Student: The target is the xRRM domain of the mouse Lupus La protein homolog.

Target sequence: EGKMGCLLKFSGDLDDQTCREDLHFLFSNHGEIKWVDFARGAKEGIILFKEKAKEALEKARNANNGNLLLRNKKVTWKVLEGHAEKEALKKITDDQQESLNKWKSKGGHAGGRFKGSHVFT

Starting minibinder: SLNKPITEEDKKEMISLLEKLIKVVKSKDSKQIIRIKFHNYSRKFISIFKKYNPKLQEAFHDRADYVMFNKIDNEDPLKGLLEELEDLLKSLQ

A model of the two together, with the target as the first chain:
């Protein structure tokens, strides 16, 4: 379903404040990111690149003298292949649809969306 | 819901930052430029917001991160973020 070799898994004792923005900036000149399957507080996630993840990872490492840190934490980086890749692509596709629905639901007044008159009074 | 009353200085600063964030979301800049500008204003806004309502600040941060970095090309999520920013601004005025 997706382009092969475009998924990069990352894992480690990540800083609790790590977010999708951190991954986008880390790879900003090294490969275009189409999706980051990661929630703040998690210790692992998956990046979907537009092109080959191996190339983006190599460029990022070269730009950082081989020591590619995420919010100053060491990270295990793994380009997904085979069954793991197929499973991750399915999850991302499902999450893209489910996350959009959840976000719209959360965007209502009941979930994580504030009521305007009460936020700062 | 607030931890403490909002100072006038913080209120003015949050209004200013929200106006800038709304302008950035509406801009015709490239995705990269929008993300950089949004980051700069949003981290300042979040640091102040956290002082007064950390629970809603975390929810806002999570939604903004998702929209800016996974859904920036999608009209509906971006419109939703814009409406949230406008509601926040209205609540301060």
């Amino acid at each position: 379903e997706g382009k092969m070799g475009c998924l990069l898994k990352f894992s480690g004792d990540l800083d609790d404040q790590t977010c999708r923005e951190d991954l986008h900036f880390l790879f900003s000149n090294h490969g275009e990111i189409k999706w980051v399957d990661f929630a703040r507080g998690a210790k692992e996630g998956i990046i979907l690149f537009k092109e080959k993840a191996k190339e983006a990872l190599e460029k990022a490492r070269n730009a950082n003298n081989g020591n590619l840190l995420l919010r100053n934490k060491k990270v295990t980086w793994k380009v997904l292949e085979g069954h793991a890749e197929k499973e991750a692509l399915k999850k991302i596709t499902d999450d893209q649809q489910e996350s959009l629905n959840k976000w719209k639901s959360k965007g209502g007044h009941a979930g994580g969306r504030f009521k305007g008159s009460h936020v700062f009074t | 819901s607030l931890n403490k009353p909002i100072t006038e200085e913080d209120k003015k600063e949050m209004i200013s930052l929200l106006e800038k964030l709304i302008k950035v979301v509406k801009s015709k800049d490239s995705k990269q430029i929008i993300r950089i500008k949004f980051h700069n204003y949003s981290r300042k806004f979040i640091s102040i917001f956290k002082k007064y309502n950390p629970k809603l600040q975390e929810a806002f941060h999570d939604r903004a991160d998702y929209v800016m970095f996974n859904k920036i090309d999608n009209e509906d999520p971006l419109k939703g973020l814009l409406e949230e920013l406008e509601d926040l601004l209205k609540s301060l005025q």

Tutor: Every structure and binding outcome here comes from computation, not experiment.

Student: What happens when the binder takes His39 to Arg, Glu58 to Leu, Arg63 to Tyr and Lys71 to Leu?

Tutor: This design is predicted to boost binding greatly and becomes the parent sequence. Arg39, in helix 2, turns a hydrogen bond with target Glu21 into a salt bridge. Tyr63, in helix 3, keeps target Trp103 and trades Gly112 and Arg113 for Phe114. In the following loop, Leu71 adds target Ser99 and Trp103 to its Trp35 contact, while position 58 still only grazes target Arg40. Hydrophobic side chains probably suit these aromatic surfaces, though no mutation can take sole credit.

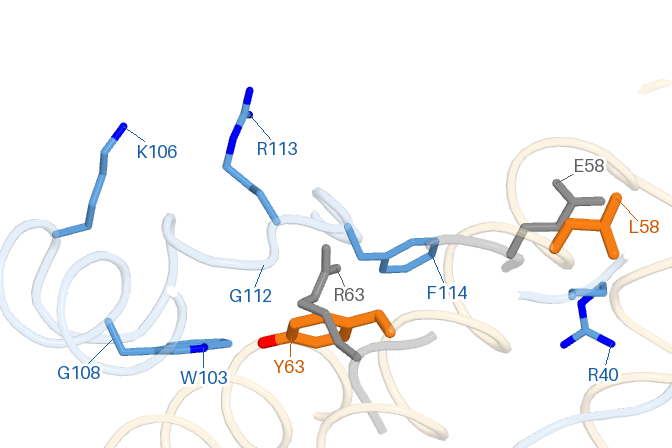
Arg63 to Tyr and Glu58 to Leu, old side chains gray and new orange, with target residues including Arg40, Trp103 and Phe114 in blue. These views use one predicted model apiece and draw its polar contacts as dashes; only those that persist from model to model count as bonds in the text.

Student: What about Arg35 to Gln?

Tutor: It is expected to enhance affinity and is carried forward. Either side chain on helix 2 only brushes target His24 and Phe25, so the contacts don't explain the gain.

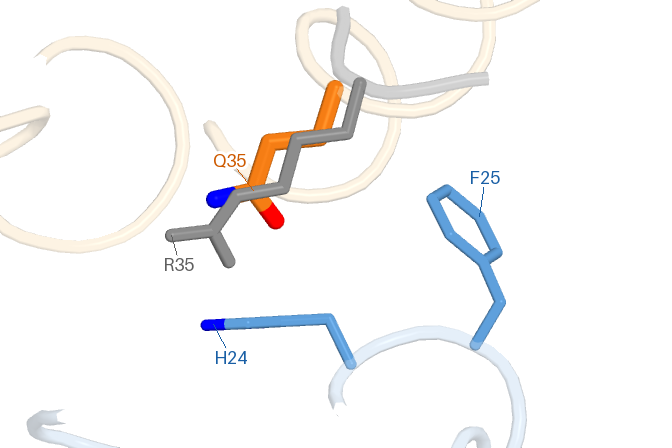
Arg35 to Gln beside target His24 and Phe25.

Student: And Gln57 to Glu?

Tutor: Predicted binding is about the same, so the parent sequence stays. This helix 3 position, previously without a stable partner, forms a salt bridge with target Arg40. Binder Asp62 loses its own bridge to that arginine, so one pairing may simply replace another.

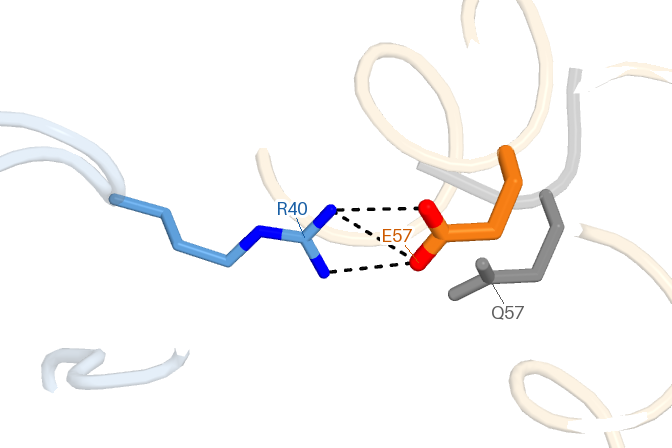
Gln57 to Glu with target Arg40.

Student: How do Ile34 to Arg, Gln35 to Arg, Leu56 to Glu and Tyr63 to Ser fare together?

Tutor: They are predicted to diminish binding sharply, and the binder can no longer be placed reliably. In the parent sequence, Leu56 rests on target Val119 and Tyr63 on target Trp103, Gly112 and Phe114, while positions 34 and 35 make little or no contact. Lost hydrophobic packing is a plausible cause.

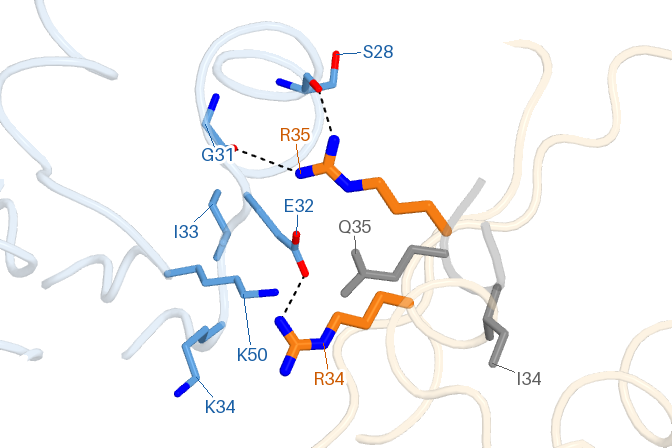
Gln35 to Arg and Ile34 to Arg near target Glu32 and Lys34, with the old binder laid onto the new pose.

Student: What about Gln35 to Arg, Gln57 to Glu and Lys79 to Gln?

Tutor: That combination is expected to reduce affinity. Arg35 and Glu57 hardly reach the target, and position 79, in helix 4, has no lasting contact either way. Elsewhere, binder Leu71 loses target Trp103. Restoring Arg35 may be the cost, since removing it helped on its own.

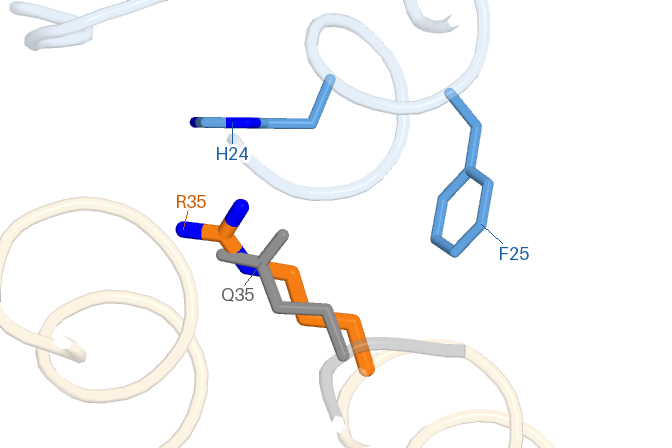
Gln35 to Arg near target His24 and Phe25.

Student: Suppose we take Glu19 to Arg, Tyr63 to Asp, Leu71 to Gly and Pro77 to Lys.

Tutor: This is predicted to diminish binding severely, leaving no trustworthy bound structure. Binder Glu19 lies outside the interface, but Tyr63, Leu71 and Pro77 all touch target Trp103 in the parent sequence. Two charged residues and a glycine probably make poor surroundings for that ring.

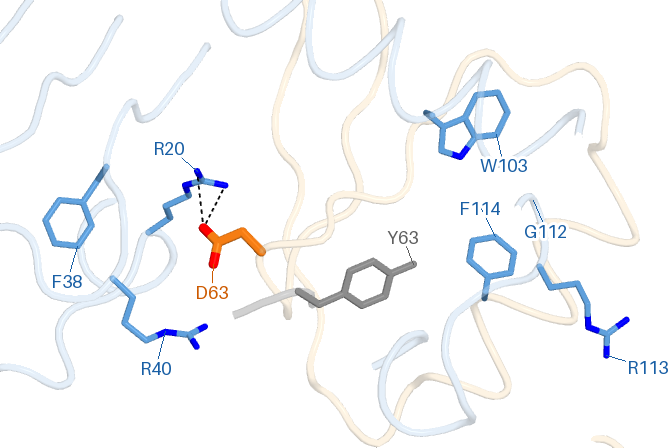
Tyr63 to Asp with target residues including Trp103, Arg113 and Phe114.

Student: And Gln35 to Arg, Gln57 to Glu and Pro77 to Ala?

Tutor: Expected affinity is essentially unchanged, and none is kept. Ala77, in helix 4, touches target Trp103 as proline does, Glu57 takes over target Arg40 from binder Asp62, and Arg35 remains peripheral. Given the earlier single mutations, alanine may be offsetting a penalty from Arg35.

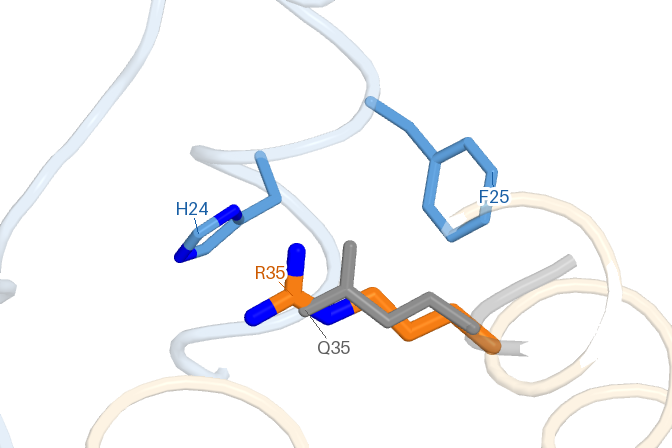
Gln35 to Arg alongside target His24 and Phe25.

Student: What does Asn70 to Tyr do?

Tutor: On its own, it is expected to reduce affinity drastically, with no dependable docking. Asn70, at the end of helix 3, lies against target Trp35 and hydrogen bonds to the backbone of Val36. A bulky tyrosine probably cannot fit there or reproduce the small amide's bond.

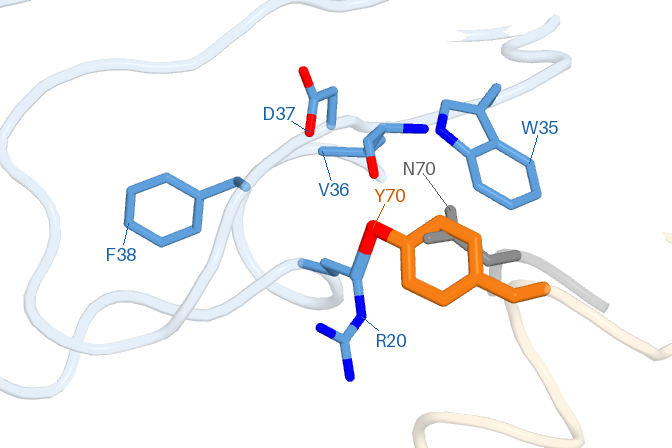
Asn70 to Tyr near target Trp35, Val36 and Asp37.

Student: How about Gln57 to Glu, Pro77 to Ala and Lys79 to Gln?

Tutor: These are predicted to boost binding, and all three enter the parent sequence. Ala77 retains target Trp103, while positions 57 and 79 still lack stable partners. Elsewhere, binder Phe45 gains target Phe120, and binder Phe69 regains target Arg20. Alanine generally suits helices and may subtly adjust the fit, but the mutated residues' contacts offer no explanation.

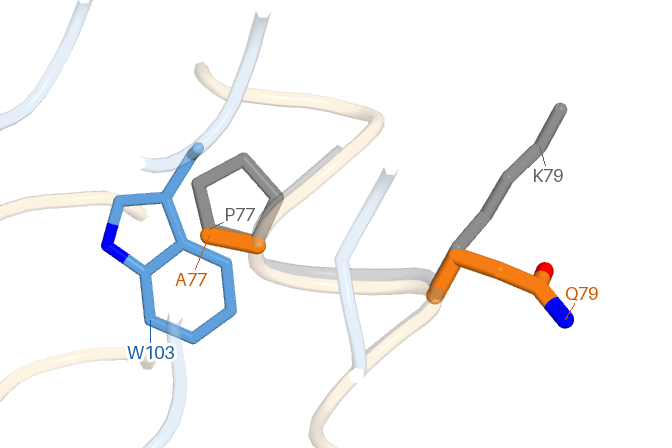
Pro77 to Ala and Lys79 to Gln with target Trp103.

Student: What follows from Ser91 to Tyr and Leu92 to Tyr?

Tutor: The pair is predicted to diminish binding. At the end of helix 4, Tyr91 loses target His118 and shifts its hydrogen bond from the backbone of Phe120 to that of Thr121. Position 92 lets go of target Phe120, as do binder Leu2, Ile6 and Met14. The larger rings seem to disrupt the pocket holding that phenylalanine.

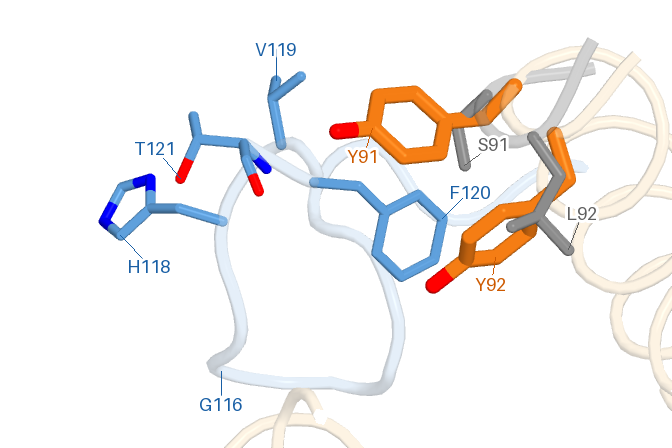
Ser91 to Tyr and Leu92 to Tyr near target His118, Phe120 and Thr121.

Student: And His61 to Phe, Tyr63 to Glu, Ala77 to Tyr and Gly80 to Glu?

Tutor: They are expected to reduce affinity greatly, and the binder's placement becomes uncertain. Phenylalanine cannot make His61's side-chain hydrogen bond to target Arg40, and glutamate may suit target Phe114 poorly. Larger residues at 77 and 80 could also crowd target Trp103 and Gly108. These possible causes cannot be separated.

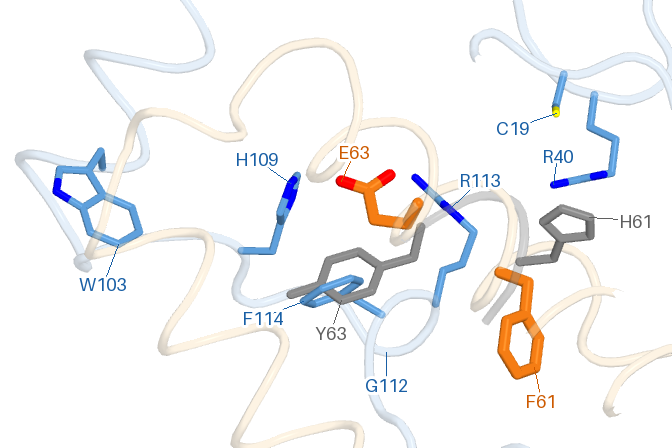
Tyr63 to Glu and His61 to Phe with target Arg40, Trp103 and Phe114.

Student: What about Ser91 to Tyr alone?

Tutor: It is predicted to diminish binding strongly. Tyr91 keeps serine's bond to the backbone of target Phe120 but exchanges His118 for Ser117 and Thr121. Binder Leu2 and Phe45 lose target Phe120, and binder Tyr63 loses target Phe114. A small residue here probably lets the target's tail settle into place.

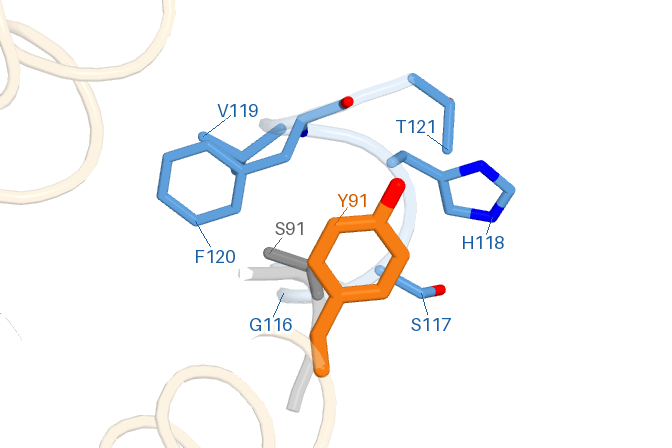
Ser91 to Tyr beside the target stretch from Gly116 to Thr121.

Student: And Tyr63 to Ser alone?

Tutor: That is expected to reduce affinity. Tyrosine lies against target Phe114, which the short serine scarcely reaches, and binder Leu71 also loses target Trp103. Position 63 appears to need enough length to span the gap.

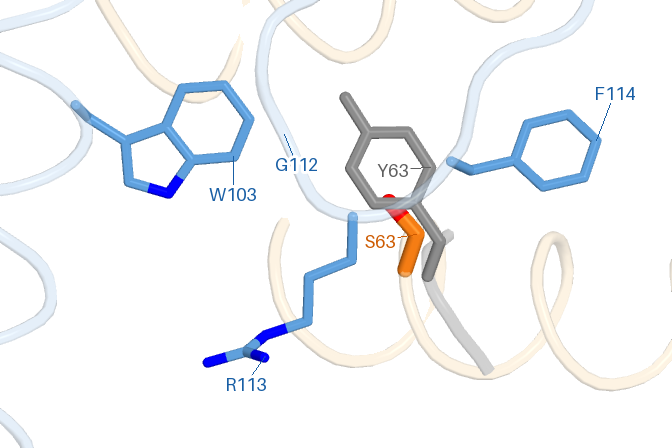
Tyr63 to Ser with target Trp103, Gly112, Arg113 and Phe114.

Student: What does Glu83 to Gln do?

Tutor: It leaves predicted binding much as it is, so Glu83 stays. In this comparison, neither side chain on helix 4 holds a contact with the target, which may be why the charge matters little.

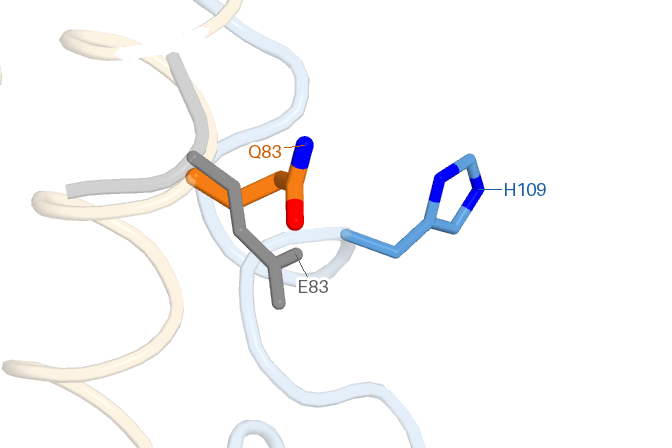
Glu83 to Gln with target His109.

Student: How does Leu56 to Phe fare?

Tutor: The mutation is predicted to diminish binding. Phe56, in helix 3, keeps target Val119 and adds Phe114. However, binder Glu84 loses contacts with target Lys115 and Gly116, and binder Phe45 loses target Phe120. The extra bulk may displace the tail, costing more than the new contact brings.

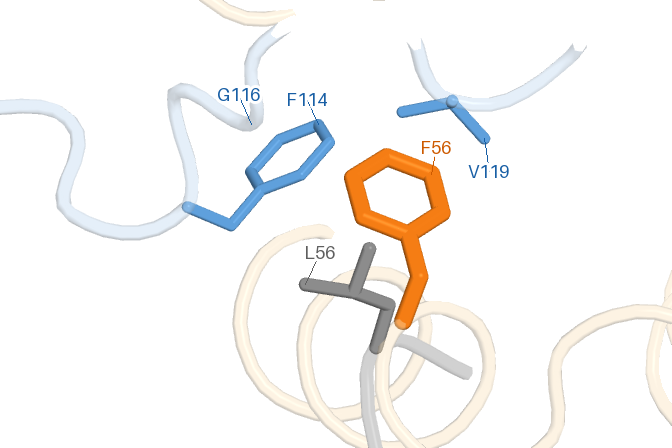
Leu56 to Phe near target Phe114, Gly116 and Val119.

Student: What about Tyr63 to Gln with Phe69 to Trp?

Tutor: Together they are expected to enhance affinity slightly, and both join the parent sequence. Gln63 keeps target Phe114, adds Gly112 and hydrogen bonds to the backbone of Arg113 and Phe114, a natural role for an amide beside a loop. Trp69, in helix 3, retains target Glu21, His24 and Phe25 but loses Arg20. Either mutation could supply the small gain.

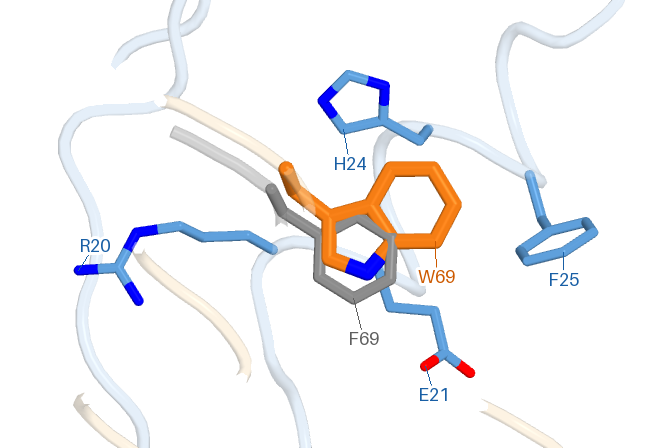
Phe69 to Trp with target Arg20, Glu21, His24 and Phe25.

Student: And Gln63 to Lys with Trp69 to Phe?

Tutor: This design is predicted to diminish binding sharply, with no reliable bound arrangement. Phe69 is tolerated in earlier designs, so suspicion falls on Lys63, which lacks glutamine's amide and would bring positive charge near target Arg113.

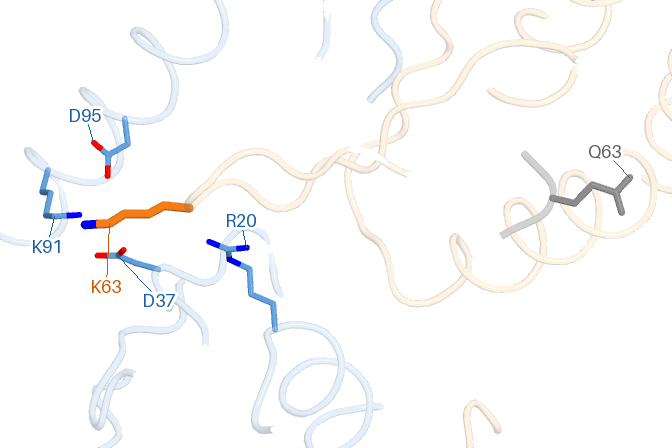
Gln63 to Lys near target Arg20, Asp37, Lys91 and Asp95, with the old binder laid onto the new pose.

Student: What happens with Glu57 to Gln, Gln63 to Arg, Trp69 to Phe and Ala77 to Pro?

Tutor: These reversions are expected to reduce affinity. Gln57 loses the salt bridge to target Arg40. Arg63 still reaches the target loop, but bonds to the backbone of Gly112 instead of Arg113 and Phe114. Phe69 regains target Arg20, and Pro77 keeps target Trp103. The lost polar contacts may contribute, though no mutation is isolated.

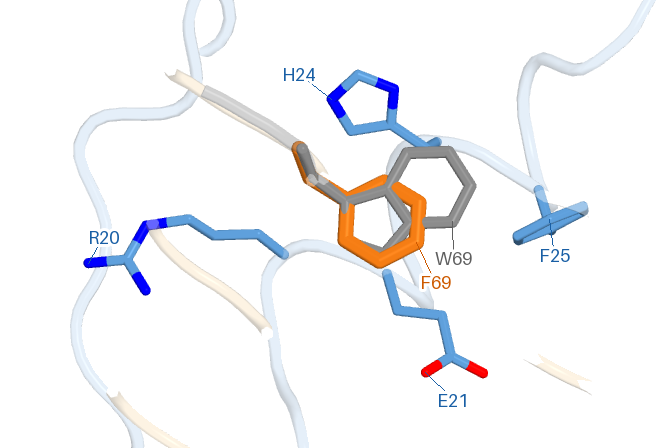
Trp69 to Phe beside target Arg20, Glu21, His24 and Phe25.

Student: Which design comes out best overall?

Tutor: The current parent sequence, which is predicted to boost binding greatly over the start. Its new residues are Gln35, Arg39, Glu57, Leu58, Gln63, Trp69, Leu71, Ala77 and Gln79.

Final sequence: SLNKPITEEDKKEMISLLEKLIKVVKSKDSKQIIQIKFRNYSRKFISIFKKYNPKLELAFHDQADYVMWNLIDNEDALQGLLEELEDLLKSLQ

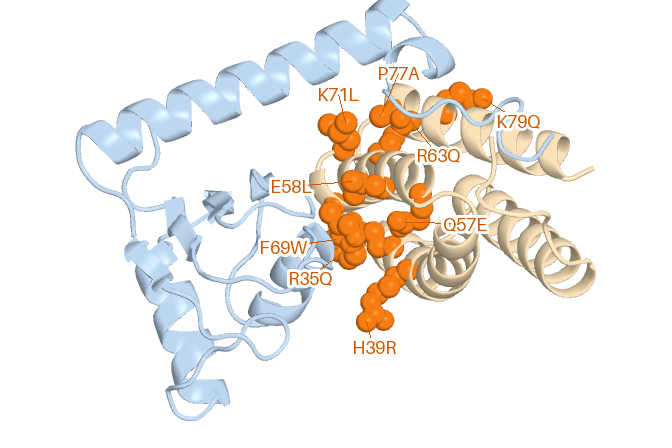
The final complex, with the target pale blue, the binder pale orange and side chains that differ from the start as orange spheres.

Student: So what does this target want from a binder?

Tutor: The predictions favor a snug hydrophobic cradle for target Phe114, Val119 and Phe120, built from binder Leu2, Ile6, Met14, Phe49, Leu56, Phe60, Leu88 and Leu92, with a small Ser91 at its edge. Binder position 63 does best with a neutral side chain long enough to reach target Phe114, such as glutamine or tyrosine.

Along the target helix, the favored designs place an aromatic residue at 69 against target His24 and Phe25, and pair binder Arg39 with target Glu21 and binder Asp65 with target Arg20. Binder His61 bonds to target Arg40, and binder Asn70 to the backbone of target Val36. Nonpolar Leu71 and Ala77 cover target Trp103, with the leucine also reaching Trp35.

The clearest things to avoid in the predictions are tyrosine at binder position 70 or 91, phenylalanine at 56, serine at 63 and arginine at 35. Charge at 56 or 63 and loss of the packing around target Trp103 also look unfavorable, though that evidence comes only from combined mutations.